Side-chain swaps in a minibinder against a Streptomyces PPC domain

This site asks a binder to cover a β-sheet surface where small and nonpolar side chains lie among hydroxyls, amides and charges. Burying the nonpolar parts is favorable, but polar groups that lose their water need new partners. The target is a PPC domain-containing protein from Streptomyces sp. XY431, and the binder has 80 residues. All structures and binding outcomes here are computed, not measured.

Target sequence: MRQLLLDGTGSTLATAVPGQNGAWTFAGSAGQRVYLDLSGGTFSSLKAEVSVLKPDGSAFLASQYCGTSCGFDTTTLPVDGTYTVALRTSGGVAGSLTAKAW

Starting binder: DLEEFIEYLKKYKKARVLLFDENGNPKLVDAEVLSVEDKGDYVAVTVKYDGKTVTIQADKENESFYAPEDVNIASGPPPQ

Co-folded model of the target and the binder:
């Protein structure tokens, strides 16, 4: 299970096969401000999408294309619990992407 | 780690599954873990949700999950 430490420590998710999806998680508290940065990606720009889900599984932050990099501006978490940073990939190559959160 | 997560799935037989719909929108759903089989190079986790049964592969080397199409086991909190 890939957990993000909210201190900026990077966590790299590598796919083993083309089209493989994945996730990171982080533990958050209501009212906490979090910044999320994705970098070092090896996917084509339109072949990796990252979004964020609330602890109940509903959408929190809409997807962005993160084939090489993207960022989610600092936002305030609405509830306590574990948030999921969802990675959806497509295209013909496996790859990797590093997530950092503060 | 992956070993702890797999043992958790075996013990509690519950997981949250990350899905993507046809528009690419993600969601998490609660799923029942039907089986966990160590295949040597990977661990096969069979889950049931919404009347569907899917087998998801946990890659031991990269600690990543692979599933057909847009289905994967979330690395979120342990199921409640």
């Amino acid at each position: 299970m890939r957990q993000l430490l909210l201190d900026g420590t990077g966590s790299t998710l590598a796919t083993a096969v083309p089209g493989q999806n994945g996730a990171w998680t982080f533990a958050g508290s209501a009212g906490q401000r979090v910044y999320l940065d994705l970098s070092g990606g090896t996917f084509s720009s339109l072949k990796a999408e990252v979004s964020v889900l609330k602890p109940d599984g509903s959408a929190f932050l809409a997807s962005q294309y993160c084939g090489t990099s993207c960022g989610f501006d600092t936002t305030t978490l609405p509830v306590d619990g574990t948030y999921t940073v969802a990675l959806r990939t497509s295209g013909g190559v496996a790859g990797s992407l590093t997530a950092k959160a503060w | 780690d992956l070993e702890e997560f797999i043992e958790y799935l075996k013990k509690y037989k519950k997981a949250r599954v990350l899905l993507f719909d046809e528009n690419g929108n993600p969601k998490l759903v609660d799923a029942e873990v039907l089986s966990v089989e160590d295949k040597g190079d990977y661990v096969a986790v069979t889950v049931k949700y919404d009347g569907k049964t899917v087998t998801i592969q946990a890659d031991k080397e990269n600690e990543s999950f692979y599933a057909p199409e847009d289905v994967n086991i979330a690395s979120g909190p342990p199921p409640q």

At the start, binder L18, F20, P26 and L28 cover a patch around target L53, A86 and R88. Binder F65 and Y66 meet target Q20, while binder F5 and S75 lie against target M1. Below, residues are the binder's unless labelled as the target's.

Design 1, F5Y+S75M, gives a large predicted gain. Y5 keeps the contact with target M1, which M75 only grazes. The binder shifts, losing hydrogen bonds to target Q20 and N21 but adding packing against target S51, T84 and L87. The new seating may explain the gain, though neither swap is isolated. Both carry forward.

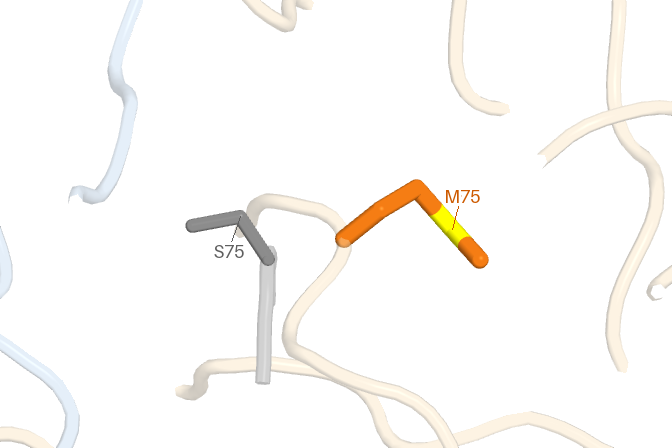
S75M with the old binder overlaid on the new pose, old side chain gray and new orange; target residues, blue in close-ups, are too distant to appear here. Only one of the repeated predictions is pictured each time, with dashes for its possible hydrogen bonds; the discussion ignores those that don't recur across predictions.

Design 2, E22K, leaves predicted binding about the same. Neither side chain holds a steady target contact from this loop, which probably explains why reversing the charge matters little. E22 stays.

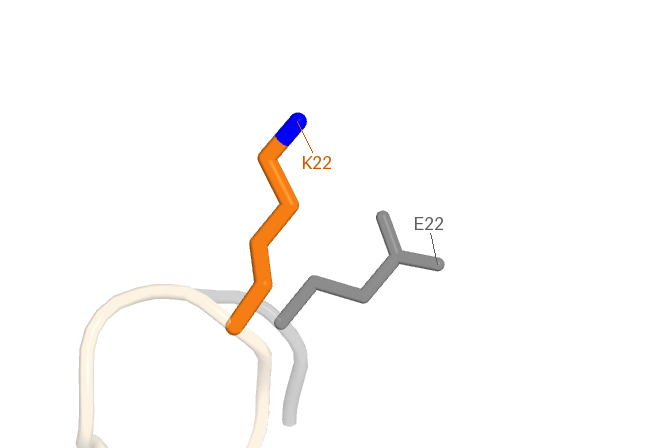
E22K, with no target residue near enough to draw.

Design 3, E63K+G76A, comes out far behind in the prediction. Both positions lose their light touch on target M1. The binder shifts, regaining a hydrogen bond to target N21 but giving up the packing acquired in design 1. Either swap could be responsible, and both are dropped.

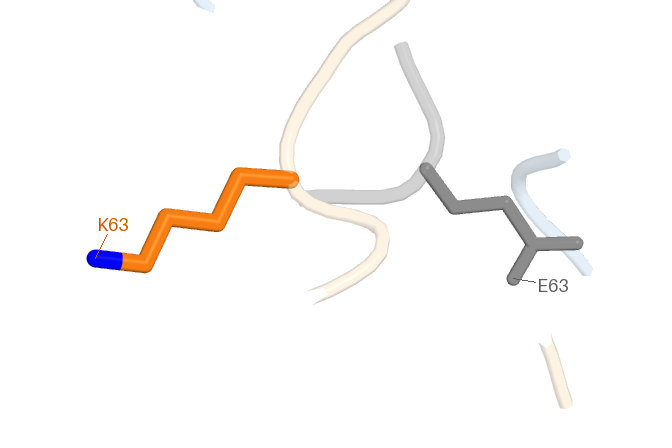
E63K with the old binder overlaid on the new pose and no target residue in range.

Design 4, Y66T+P77N, is a far poorer predicted binder and is discarded. Y66 had rested against target Q20, and P77 against target T25 and T84. The variant cannot be placed reliably, so the loss of these two rings' packing is only a plausible cause.

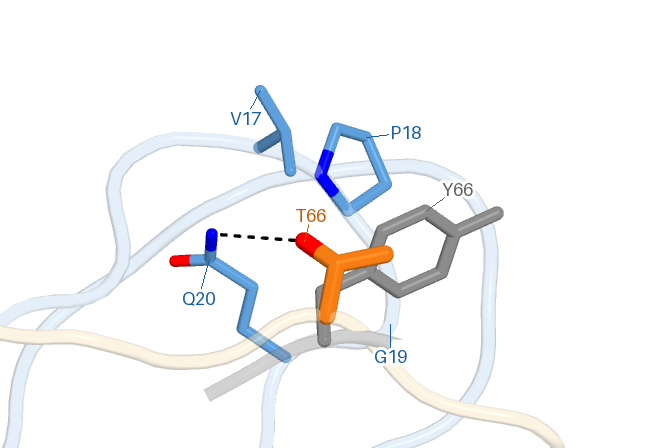
Y66T beside target V17, P18, G19 and Q20.

With design 5, A58I, predicted binding is stronger. Neither residue steadily contacts the target, but F65 gains contact with target N21 as A74 loosens from it, and P77 reaches target T82. Isoleucine favors β-strands and may help indirectly by supporting the binder's sheet. This becomes the best design so far.

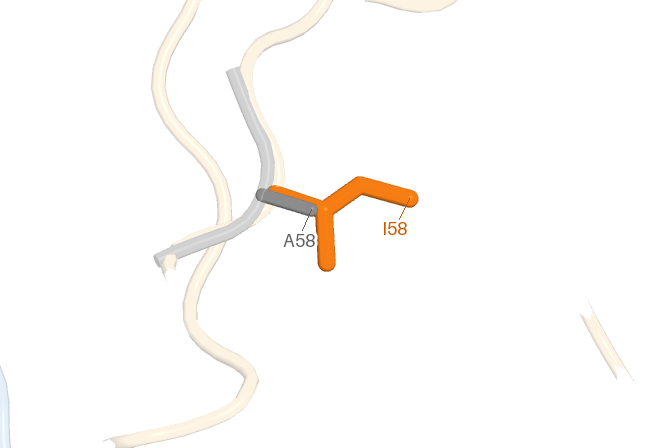
A58I, with no target residue close enough to show.

Design 6, R16V+A74N, brings a large predicted loss. R16 had hydrogen-bonded to the backbone of target P55, which a valine side chain cannot do. A74 had brushed target N21, where asparagine might be crowded. Without a dependable bound structure both explanations are tentative, and neither swap is kept.

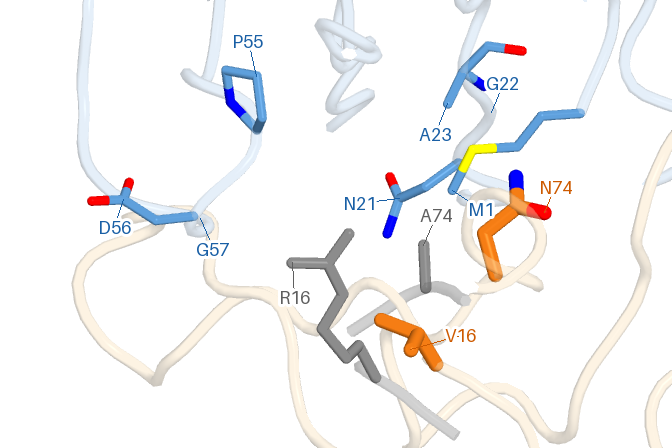
R16V and A74N with target M1, N21 to A23 and P55 to G57.

Design 7, E63I+P77T, makes predicted binding much weaker. I63 still lies against target M1 but loses glutamate's hydrogen bond to its backbone. T77 gives up proline's contacts with target T25, T82 and T84, and packing by L18 and P26 thins. New hydrogen bonds to target R2 and A14 apparently do not compensate. The pair is dropped.

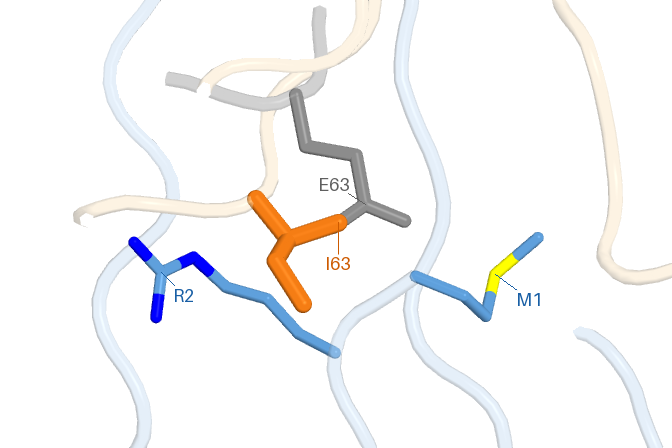
E63I beside target M1 and R2.

Design 8, S64V+A74G, comes out ahead in the prediction. S64 had touched target T15 and hydrogen-bonded to target Q20, whereas V64 nestles against target Q20 and N21. G74 loses a faint contact with target N21. Valine may steady the strand and glycine may make room, but their effects are not separated. Both join the best design so far.

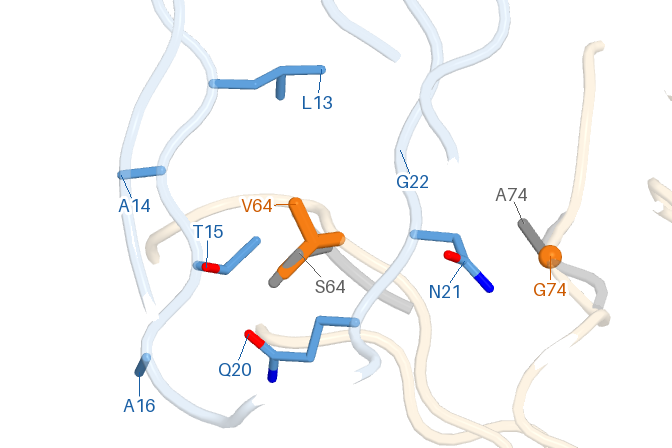
S64V and A74G with target L13 to A16 and Q20 to G22.

Design 9, N23E+F65M, is a poorer predicted binder. Position 23 gains a backbone hydrogen bond to target S63. M65 keeps the backbone pairing with target N21 and the contact with target G22, but loses the ring's contact with target M1, a possible cause. Neither swap is retained.

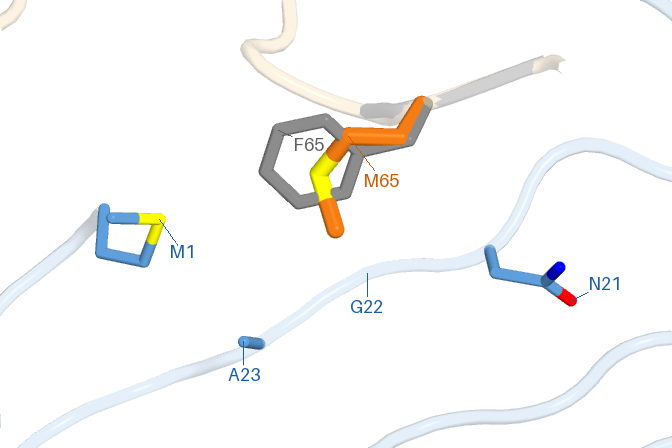
F65M with target M1, N21, G22 and A23.

Design 10, E63I alone, produces a large predicted loss. The hydrogen bond to the backbone of target M1 disappears, the binder shifts, and Y5 and F20 leave target M1 and L87 respectively. Glutamate seems to anchor the start of the target chain in a way a hydrocarbon cannot. E63 stays.

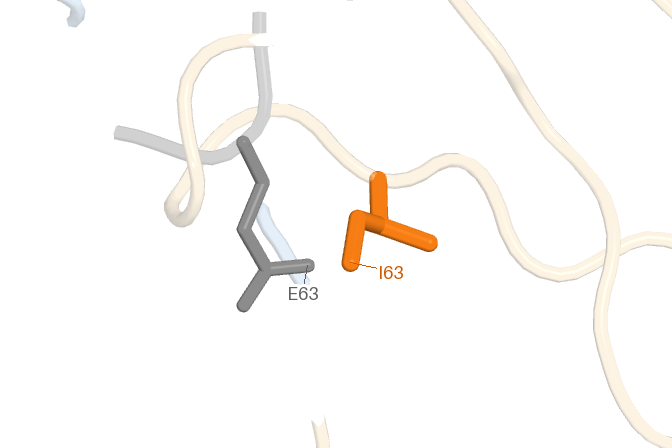
E63I with the old binder overlaid on the new pose and no target residue near enough to draw.

For design 11, F20V+V64Y, predicted binding is far weaker. F20 had spanned target N21, A86, L87 and R88, while valine scarcely reaches that arginine. Y64 adds a hydrogen bond to target Q20. Lost coverage of the sheet is a likely cost, though tyrosine's bulk may contribute. Both are discarded.

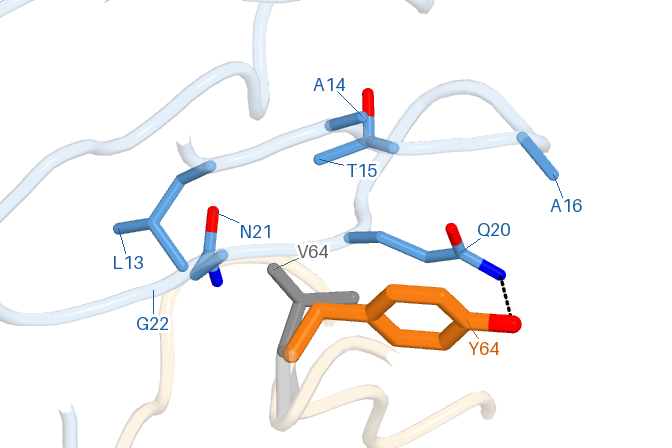
V64Y with target L13 to A16 and Q20 to G22.

Design 12, N23S+E61K, comes out about level in the prediction. Position 23 remains at the fringe of target E49 and S63, and position 61 loses its backbone hydrogen bond to target R2 without evident net cost. The best design so far is unchanged.

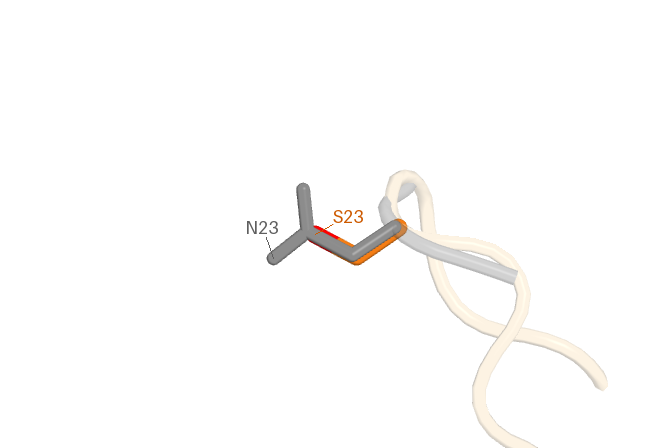
N23S, with no target residue within drawing range.

Design 13, E63Y, gives a predicted loss and is set aside. The ring lies against target M1 and R2, but the hydrogen bond to the backbone of target M1 is gone. That packing may explain why tyrosine costs less than isoleucine while still falling short of glutamate.

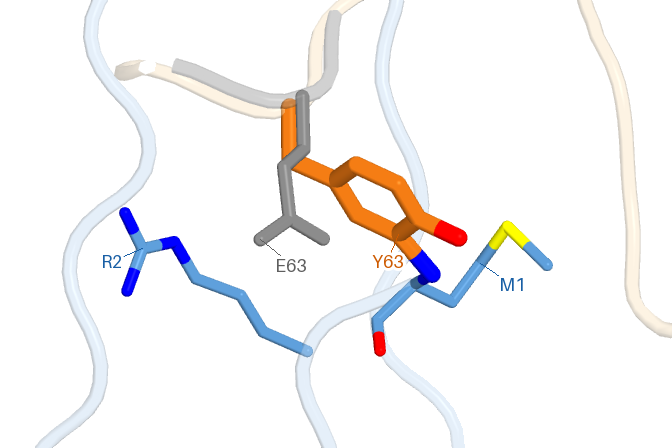
E63Y beside target M1 and R2.

With design 14, F20N+F65Y, predicted binding is essentially unchanged. N20 trades broad packing for a hydrogen bond to target R88, and L18 moves from target A86 onto target L53 and R88. Y65 keeps the backbone pairing but leaves target M1. The new contacts may offset the missing ring at position 20. Neither swap carries forward.

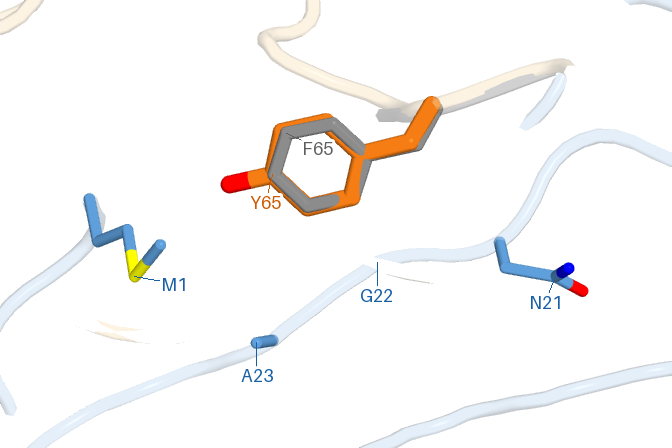
F65Y with target M1, N21, G22 and A23.

Design 15, M75L+G76A, falls far behind in the prediction and is dropped. Both positions only skim the target before and after, so their own contacts do not explain this. Elsewhere, L28 loses its backbone pairing with target G57, and L18 and Y66 lose packing. The loop may need glycine's conformational freedom, consistent with design 3, but G76A is never tested alone.

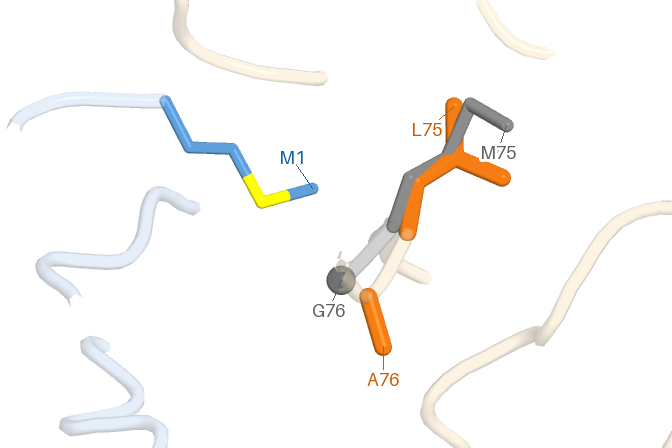
M75L and G76A near target M1.

Design 16, L18K+Y66R, is a much poorer predicted binder. L18 had covered target A86, and Y66 target G19 and Q20. Burying positive charges there could be costly, but the variant has no reliable placement to confirm it. Neither swap is kept.

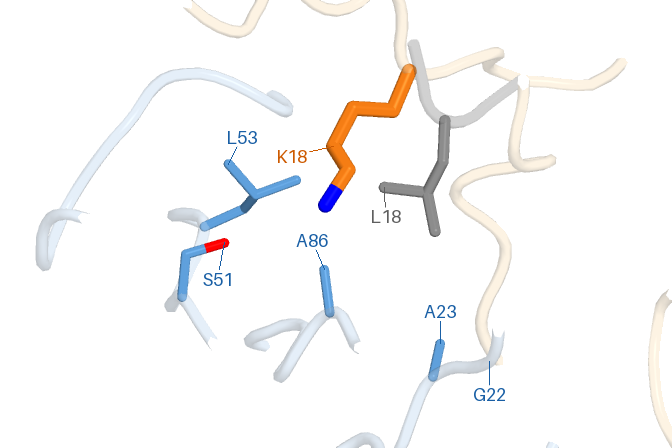
L18K, overlaid on the earlier design's pose, with target G22, A23, S51, L53 and A86.

Design 17, Y5L+L18Y, shows a large predicted loss and is discarded. L5 no longer holds target M1. Y18 keeps target A86, reaches target N21 and hydrogen-bonds to the backbone of target G22, but F20 loses target N21 and L87. Crowding by the new ring, the missing ring at position 5, or both may be responsible.

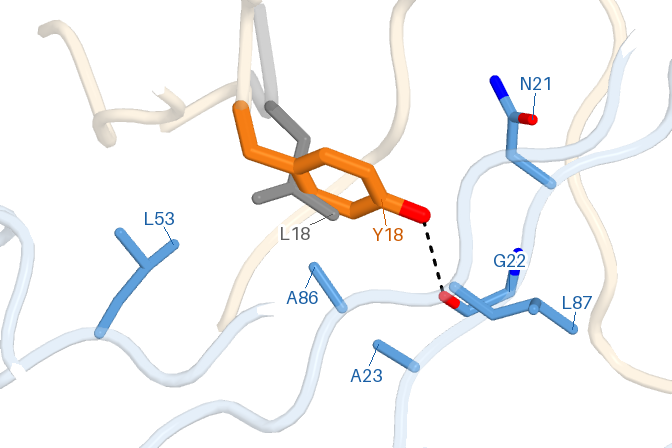
L18Y with target N21 to A23, L53, A86 and L87.

The overall best is design 8, carrying F5Y+A58I+S64V+A74G+S75M. Its interface is confidently modelled, and its predicted binding is far stronger than the starting binder's.

Final binder: DLEEYIEYLKKYKKARVLLFDENGNPKLVDAEVLSVEDKGDYVAVTVKYDGKTVTIQIDKENEVFYAPEDVNIGMGPPPQ

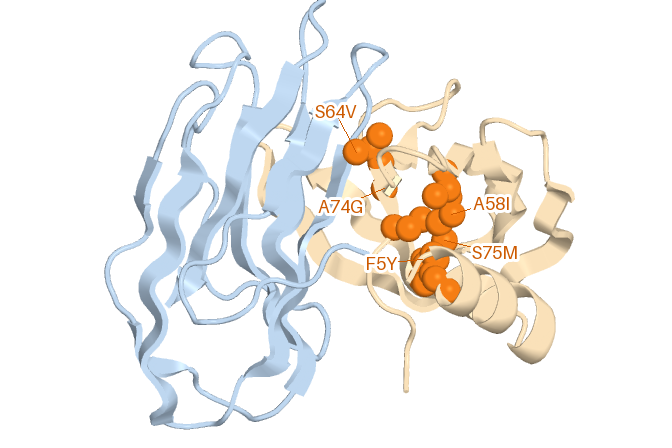
The final complex, target pale blue and binder pale orange, with side chains that differ from the start as orange spheres.

The predictions favor a binder that combines nonpolar coverage with hydrogen bonds to the target's backbone. L18, F20, P26 and L28 cover the patch around target L53 and A86, Y66 lies on target G19 and Q20, and P77 meets target T25, T82 and T84. Aromatic Y5 and F65 touch target M1. The backbones of F65 and L28 pair with target N21 and G57, while R16 and E63 bond to the backbone of target P55 and M1.

Single swaps give the clearest preferences: hydrogen-bonding glutamate at 63 and isoleucine away from the interface at 58. Paired swaps support valine at 64 with glycine at 74, and suggest that position 20 can use either a broad ring or a polar partner for target R88. The predictions disfavor trading the E63 hydrogen bond for packing. Less certainly, they also disfavor charge or extra bulk at 18, valine at 16 or 20, alanine at 76, and removing the rings at 5, 65, 66 and 77.